A three-helix minibinder against a Methylorubrum response regulator

A largely helical patch that mixes greasy side chains with acidic and polar ones poses a double problem: a binder must cover the nonpolar surface without leaving nearby charges stripped of water and unpaired. Such was the site on this response regulator transcription factor from Methylorubrum, whose sequence may represent a single domain.

The target sequence was: MPLFPSSLIYVVDDDPAVLHSTCFLFESAGHRAVAFASGEACLTAFPGPSPAVVLLDQIMPGLDGIEVFVRLRHLDPRVPVVLVTGHPNPSIRRRAHAAGIFLVEKPLALDDLSGLIAAGRNDRERLWSGEE

The starting binder, 71 residues long, was: MSEKEELEKLIEELEEVLKKLLKKYGSPDSKKHYNLEMKEARKLLENSPDLEEVIELVRRAIERDKEYLKQ

In silico complex, binder last:
């Protein structure tokens, strides 16, 4: 699959090394990445530019990933969110499934995420062009 | 120095800066993510049609990460 046109990606992770390497990965793929070191910081970006996807770490001090997701749904219900964990366990998988959030365990150079970015962008463009 | 040689040198510099971030802030789990993500980023950069654009992107990443280390 050739690279999609540039998309805006929000990356949320309290680990600065992972945050910077993930942002660099998506920039290397031709996207724009905005780094947030906490869920609270990410939430203050809304309302604002709508990202094609929010890559949201589950384990963070303060608000965890699922708590951030619930709040994001109230702020912008159309934004696709992917829950990311570097050390998944069955409990995290069950909670993500119950919350209805898509979970990824692998580093974020993911072919699946390219598909999610494209799907989210198409849905948002469709809704934006309507008078609803 | 060719653009390809320059890019290779800059990627090595970025890796050193990111290793410092990993040492200062990272966890054991961060090392696995860093290694996989950098391996994938290198593949994307090697296949890019515009070496000048890639060189600039890597230079900006180095500058951004060095600024973060100053904090």
């Amino acid at each position: 699959m050739p690279l999609f046109p540039s998309s805006l990606i929000y990356v949320v992770d309290d680990d600065p090394a992972v945050l910077h390497s993930t942002c660099f990965l998506f920039e290397s793929a031709g996207h724009r990445a905005v780094a947030f070191a906490s869920g609270e910081a990410c939430l203050t970006a809304f309302p604002g530019p709508s990202p094609a996807v929010v890559l949201l770490d589950q384990i963070m001090p303060g608000l965890d990933g699922i708590e951030v997701f619930v709040r994001l749904r109230h702020l912008d219900p159309r934004v696709p969110v992917v829950l990311v964990t570097g050390h998944p366990n069955p409990s995290i998988r069950r909670r993500a499934h119950a919350a209805g959030i898509f979970l990824v365990e692998k580093p974020l150079a993911l072919d699946d995420l390219s598909g999610l970015i494209a799907a989210g962008r198409n849905d948002r463009e469709r809704l934006w062009s309507g008078e609803e | 120095m060719s653009e390809k040689e320059e890019l290779e040198k800059l990627i090595e510099e970025l890796e050193e800066v990111l290793k410092k971030l990993l040492k200062k802030y990272g966890s054991p789990d961060s090392k696995k993510h860093y290694n996989l993500e950098m391996k994938e980023a290198r593949k994307l950069l090697e296949n890019s049609p515009d070496l000048e654009e890639v060189i600039e992107l890597v230079r900006r990443a180095i500058e951004r990460d060095k600024e973060y280390l100053k904090q």

The target offered a helical stretch carrying Pro16, Ala17, His20, Ser21, Phe24 and Glu27, with Asp15, Lys106 and Pro107 in adjoining loops. All structures and outcomes were computed, with each effect inferred by comparing predicted interfaces rather than measured. Every step edited the best binder so far, called the baseline.

The first step changed leucine 22 to isoleucine, and the variant was predicted to bind more tightly than the baseline. Neither side chain, on the binder's first helix, made steady contact with the target. Elsewhere, binder His33 and Tyr34 gained packing on target Ala17, and binder Arg64 on target His20, so the benefit was probably indirect. The edit was kept.

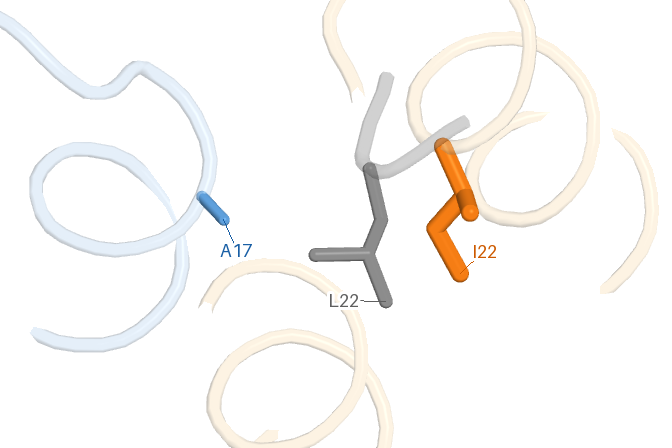
Leucine 22 to isoleucine near target Ala17, with the old side chain gray, the new one orange and target residues blue. Dashes in these pictures mark polar contacts in a single prediction; the text goes by what most predictions agree on, which may be fewer bonds.

Changing leucine 57 to threonine and tyrosine 68 to glutamate, both on the third helix, probably tightened binding in the model. Threonine retained leucine's contacts with target Phe24, Glu27 and Ser28, while glutamate reached target Pro16 as well as His20. Binder Arg60 gained a salt bridge to target Glu27. The pair was carried forward, although neither edit could be credited alone.

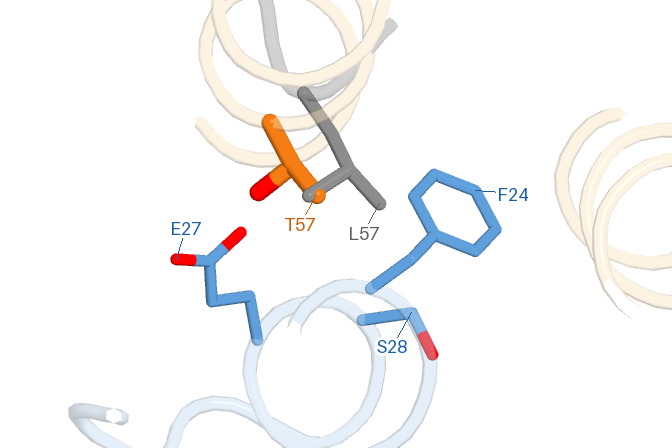
Leucine 57 to threonine, with target Phe24, Glu27 and Ser28.

When glutamate 40 to phenylalanine and proline 49 to methionine were compared with the baseline, the predicted advantage lay with the baseline. On the second helix, phenylalanine covered the same target residues as glutamate, Phe24 and Leu25, and loop position 49 stayed clear of the target. The contacts did not explain the decline, and both edits were dropped.

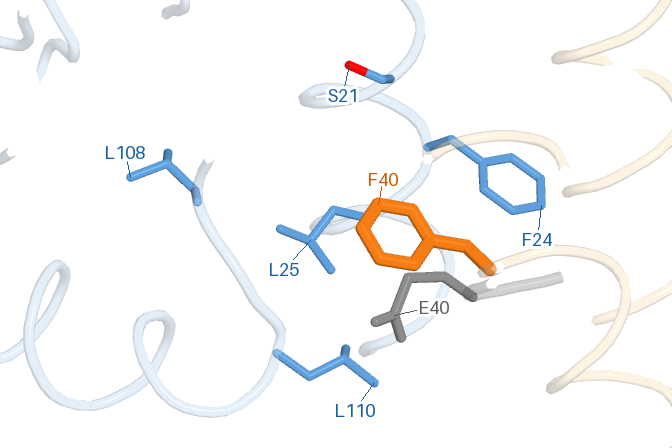
Glutamate 40 to phenylalanine, with target Phe24, Leu25 and Leu110.

After glutamate 37 to threonine and glutamate 68 to asparagine, the binder was expected to hold on far more loosely. Glu37, on the second helix, had lain against target Ser21 and Phe24; threonine met Ser21 and Leu25 instead. Asparagine hydrogen-bonded to target His20 but left Pro16. The pose shifted, binder His33 and Tyr34 lost target Ala17, and the pair was discarded.

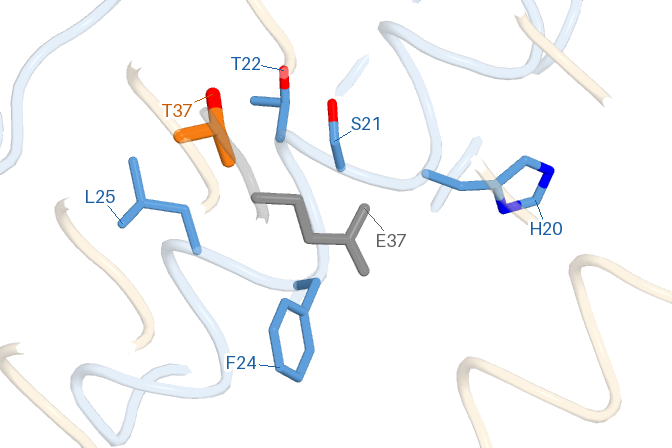
Glutamate 37 to threonine, with target Ser21, Phe24 and Leu25.

For glutamate 37 to tyrosine with threonine 57 to alanine, predicted affinity fell steeply. Tyrosine packed on target Ser21, Thr22 and Leu25 in a shifted pose, while the short alanine kept only target Glu27. Both positions thus let go of target Phe24, a plausible cause of the loss, and the baseline stood.

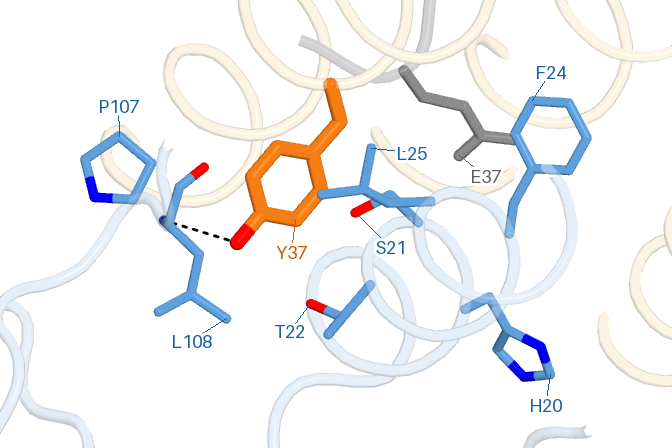
Glutamate 37 to tyrosine, with target Ser21, Thr22, Phe24 and Leu25.

The alanine 61 to valine variant was predicted to bind less tightly. Alanine had rested on target Phe24 from the third helix, yet the larger valine only grazed it, and binder Glu40 and Thr57 lost that ring too. A branched side chain seemingly held the surfaces apart, so alanine stayed.

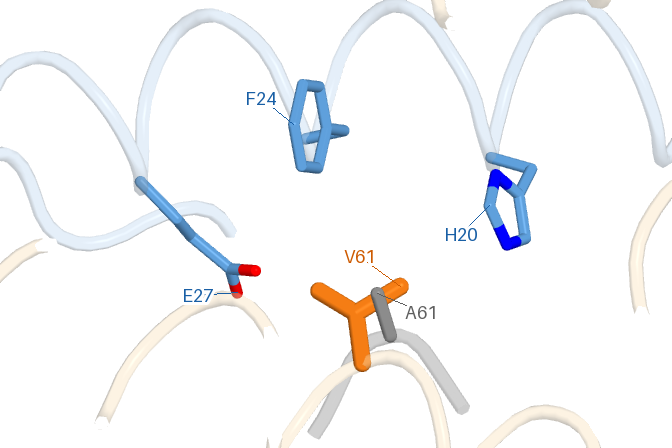
Alanine 61 to valine, with target His20, Phe24 and Glu27.

Glutamate 40 to asparagine together with glutamate 53 to glutamine probably left the binder more tightly bound, according to the model. Asparagine kept target Phe24 and released Leu25. On the third helix, Glu53 had only brushed target Gly30, whereas glutamine, whose amide can donate a hydrogen bond, engaged the backbone of target Glu27. Binder Thr57 bonded to that backbone too. Both edits joined the baseline.

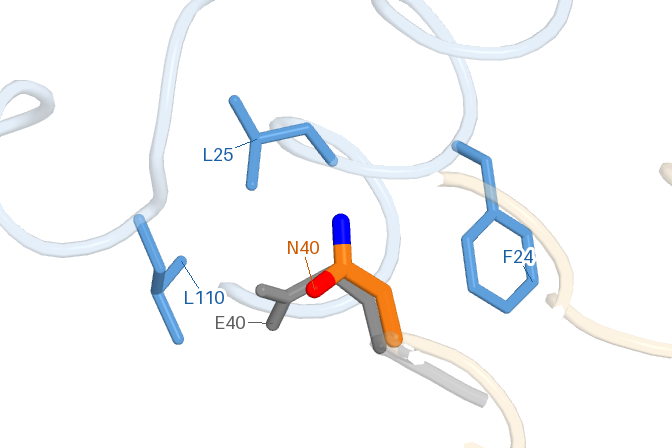
Glutamate 40 to asparagine, with target Phe24 and Leu25.

Set against this baseline, leucine 36 to proline was at a large predicted disadvantage. Leucine had packed on target Pro107, but the variant could not be placed with confidence. Proline lacks a backbone amide hydrogen and may have disrupted the second helix. Leucine was retained.

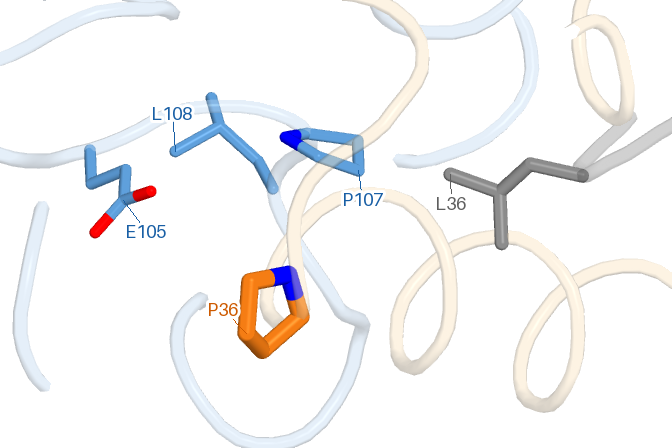
Leucine 36 to proline, laid onto the earlier pose, with target Pro107.

After glutamate 37 to histidine, the modelled grip was far looser. Histidine hydrogen-bonded to target Ser21, Thr22 and the Leu108 backbone, but the pose shifted, and binder positions 37, 40 and 44 all left target Phe24. The new polar bonds apparently could not repay the displaced packing, and the edit was rejected.

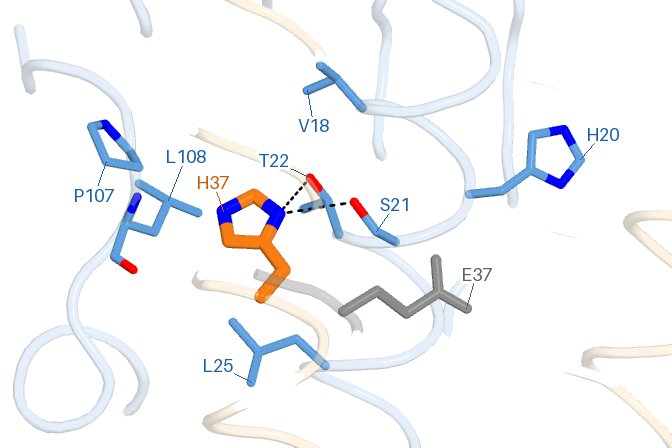
Glutamate 37 to histidine, with target Ser21, Thr22, Leu25 and Leu108.

With arginine 64 to lysine and glutamate 68 to valine, predicted affinity stayed about level. On the third helix, lysine kept target His20 but lost the salt bridge to Glu27, and valine kept target Pro16 but lost His20. Those contacts appeared dispensable, or were offset as binder His33 reached target Lys106. The baseline was unchanged.

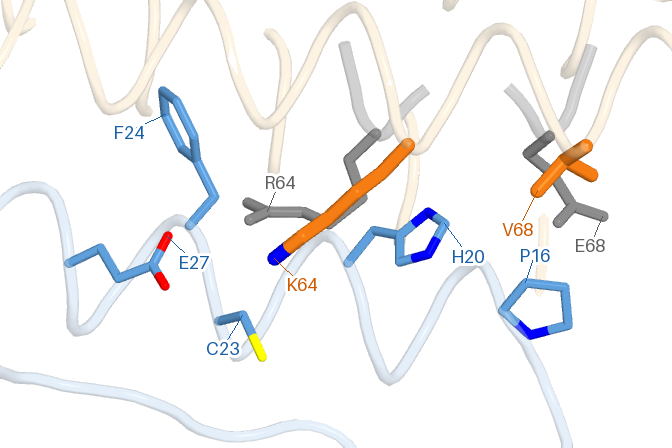
Arginine 64 to lysine and glutamate 68 to valine, with target Pro16, His20 and Glu27.

The variant carrying histidine 33 to tyrosine and asparagine 35 to glycine, both on the second helix, was predicted to bind more tightly. Tyrosine kept histidine's packing on target Ala17, Val18 and Pro107 and added Lys106; position 35 made no lasting contact either way. The larger ring may have outweighed changes at target Asp15, which lost a hydrogen bond from binder Ser30 and acquired binder Asp29 as a like-charged neighbor. The edits were not separated, and both were kept.

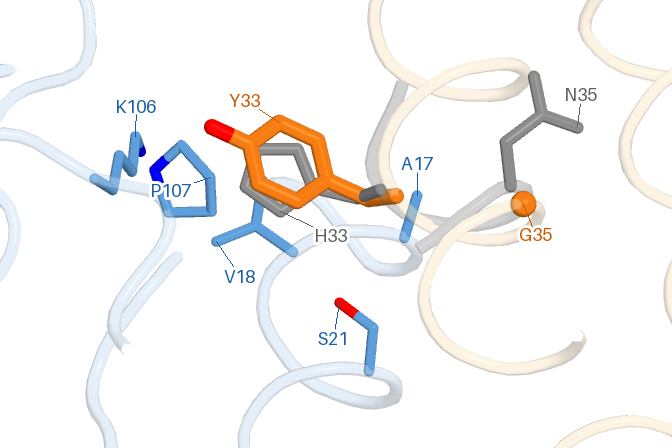
Histidine 33 to tyrosine and asparagine 35 to glycine, with target Ala17, Val18, Lys106 and Pro107.

Tyrosine 33 to valine with proline 49 to tyrosine probably weakened binding greatly in the model. Valine still met target Ala17 and Val18 but fell short of Lys106 and Pro107, while position 49 again stayed off the target. This suggested that a ring spanning target helix and loop mattered. Neither edit was kept.

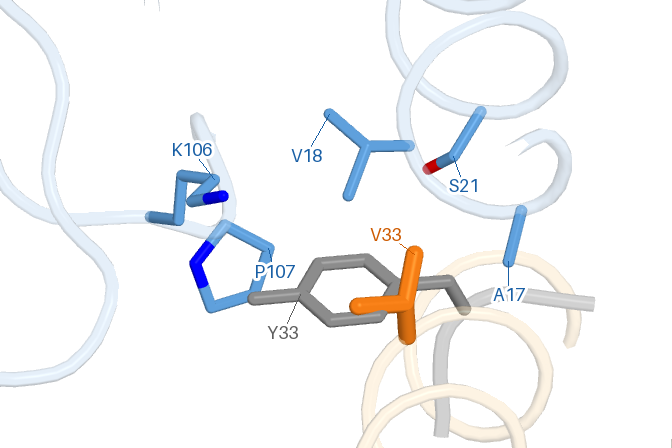
Tyrosine 33 to valine, with target Ala17, Val18, Lys106 and Pro107.

Between the baseline and a variant with leucine 14 to phenylalanine and tyrosine 25 to phenylalanine, the prediction favored the baseline. Both positions lay on the first helix. Position 14 packed on target Phe24 as before, whereas position 25, without its hydroxyl, lost steady contact with target Pro16. Either change could have been responsible, and both were dropped.

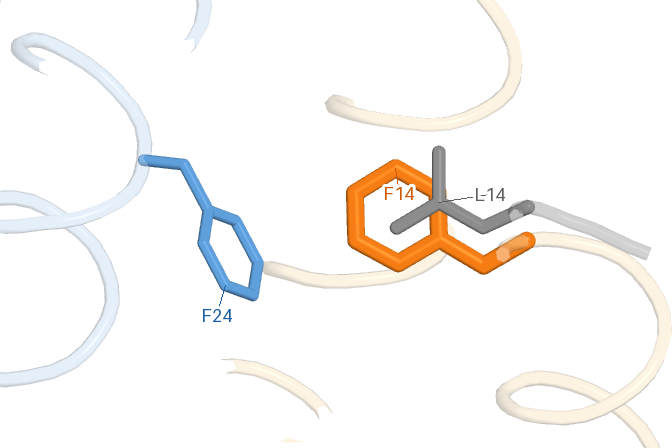
Leucine 14 to phenylalanine, with target Phe24.

After tyrosine 34 to leucine and glutamine 53 to arginine, the binder was expected to hold far less firmly. Leucine kept target Ala17 and added His20. Arginine bonded to the backbone of target Ser28 instead of Glu27 and lay on Ala29 and Gly30, while binder Arg60 lost its salt bridge. Disturbing the network around target Glu27 may have been costly, and the pair was set aside.

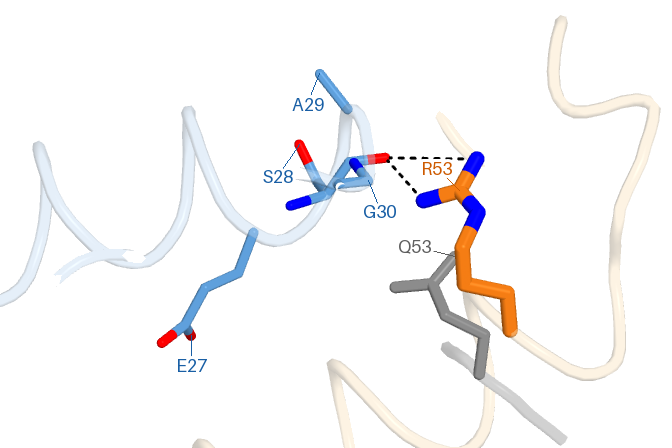
Glutamine 53 to arginine, with target Glu27, Ser28, Ala29 and Gly30.

For glutamate 37 to leucine with alanine 41 to glycine, computed affinity dropped sharply. Leucine kept only target Ser21, and glycine, lacking alanine's methyl group, scarcely reached target Phe24. As with every earlier replacement of binder Glu37, the pose shifted. The baseline remained.

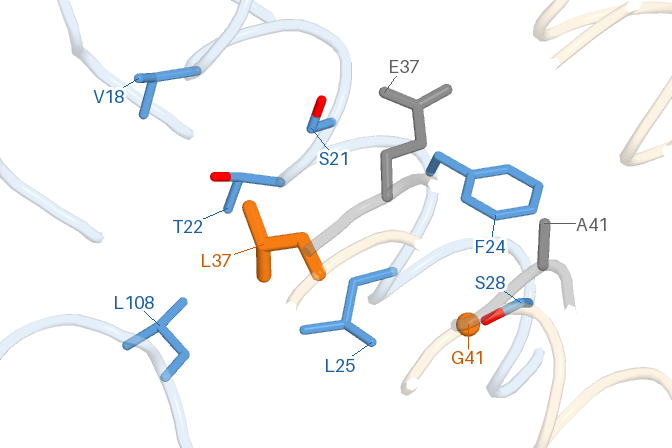
Glutamate 37 to leucine and alanine 41 to glycine, with the old binder laid onto the new pose beside target Ser21 and Phe24.

The variant with tyrosine 25 to isoleucine and tyrosine 33 to lysine was predicted to bind far less tightly. It gave no reliable pose, so new contacts could not be read. Removing the rings that had covered target Pro16 and the patch from Ala17 to the Pro107 loop was a plausible cause. Both tyrosines stayed.

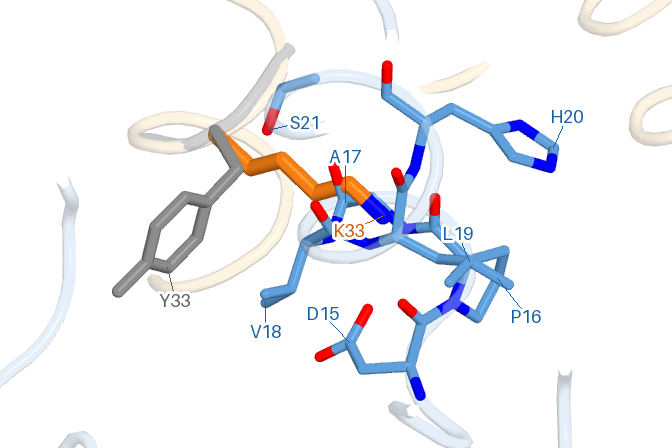
Tyrosine 33 to lysine, laid onto the earlier pose, with target Pro16, Ala17 and Val18.

Threonine 57 to glutamate probably left binding much weaker in the model. Glutamate lost threonine's packing on target Phe24 and Ser28 and its backbone hydrogen bond, touching only the like-charged target Glu27. Binder Gln53 and Arg60 also lost their bonds to that residue, consistent with repulsion unsettling the network. Threonine was retained.

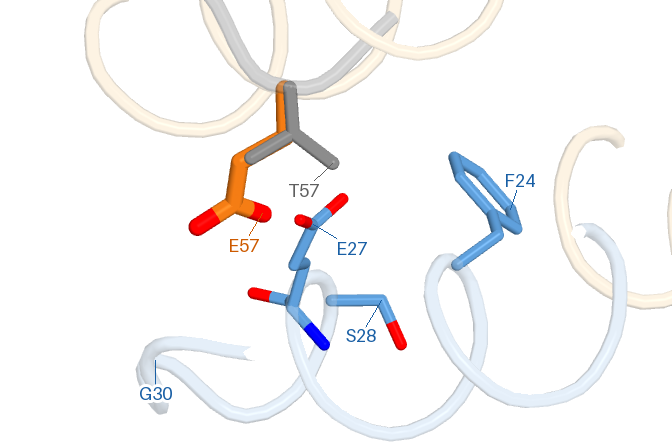
Threonine 57 to glutamate, with target Phe24, Glu27 and Ser28.

The best design was therefore the baseline established by the step at positions 33 and 35. It carried Ile22, Tyr33, Gly35, Asn40, Gln53, Thr57 and Glu68, had a confidently modelled interface, and was predicted to bind far more tightly than the starting binder.

Its sequence was: MSEKEELEKLIEELEEVLKKLIKKYGSPDSKKYYGLEMKNARKLLENSPDLEQVIETVRRAIERDKEELKQ

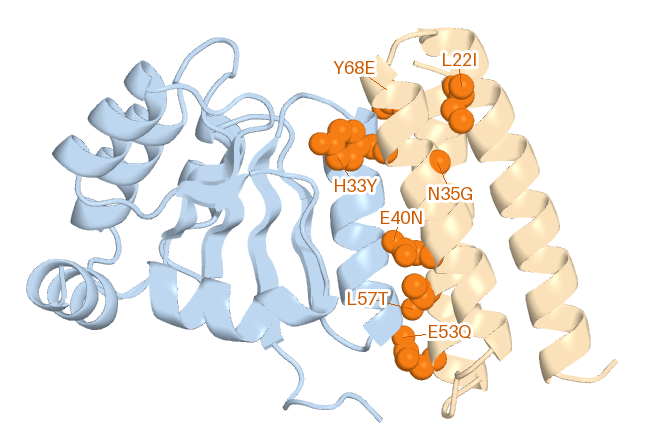
The final complex, with the target pale blue, the binder pale orange and side chains that differ from the start as orange spheres.

The predictions favored a binder that enclosed target Phe24 closely, with a small alanine at 61 and packing from Glu37, Asn40, Ala41 and Thr57. At target Glu27 they favored neutral hydrogen-bond donors to the backbone, binder Gln53 and Thr57, with Arg60 pairing the charge. Across the site they favored an aromatic ring at binder position 33, bridging target Ala17 and Val18 to Lys106 and Pro107, supported by binder Leu36 on Pro107 and Tyr25 on Pro16. Several of these preferences rested on paired edits, and binder positions 64 and 68 appeared more tolerant. The predictions argued against extra bulk at 61, an acid at 57, proline at 36, loss of the ring at 33, and replacing Glu37, which in every variant tried moved the binder out of its pose.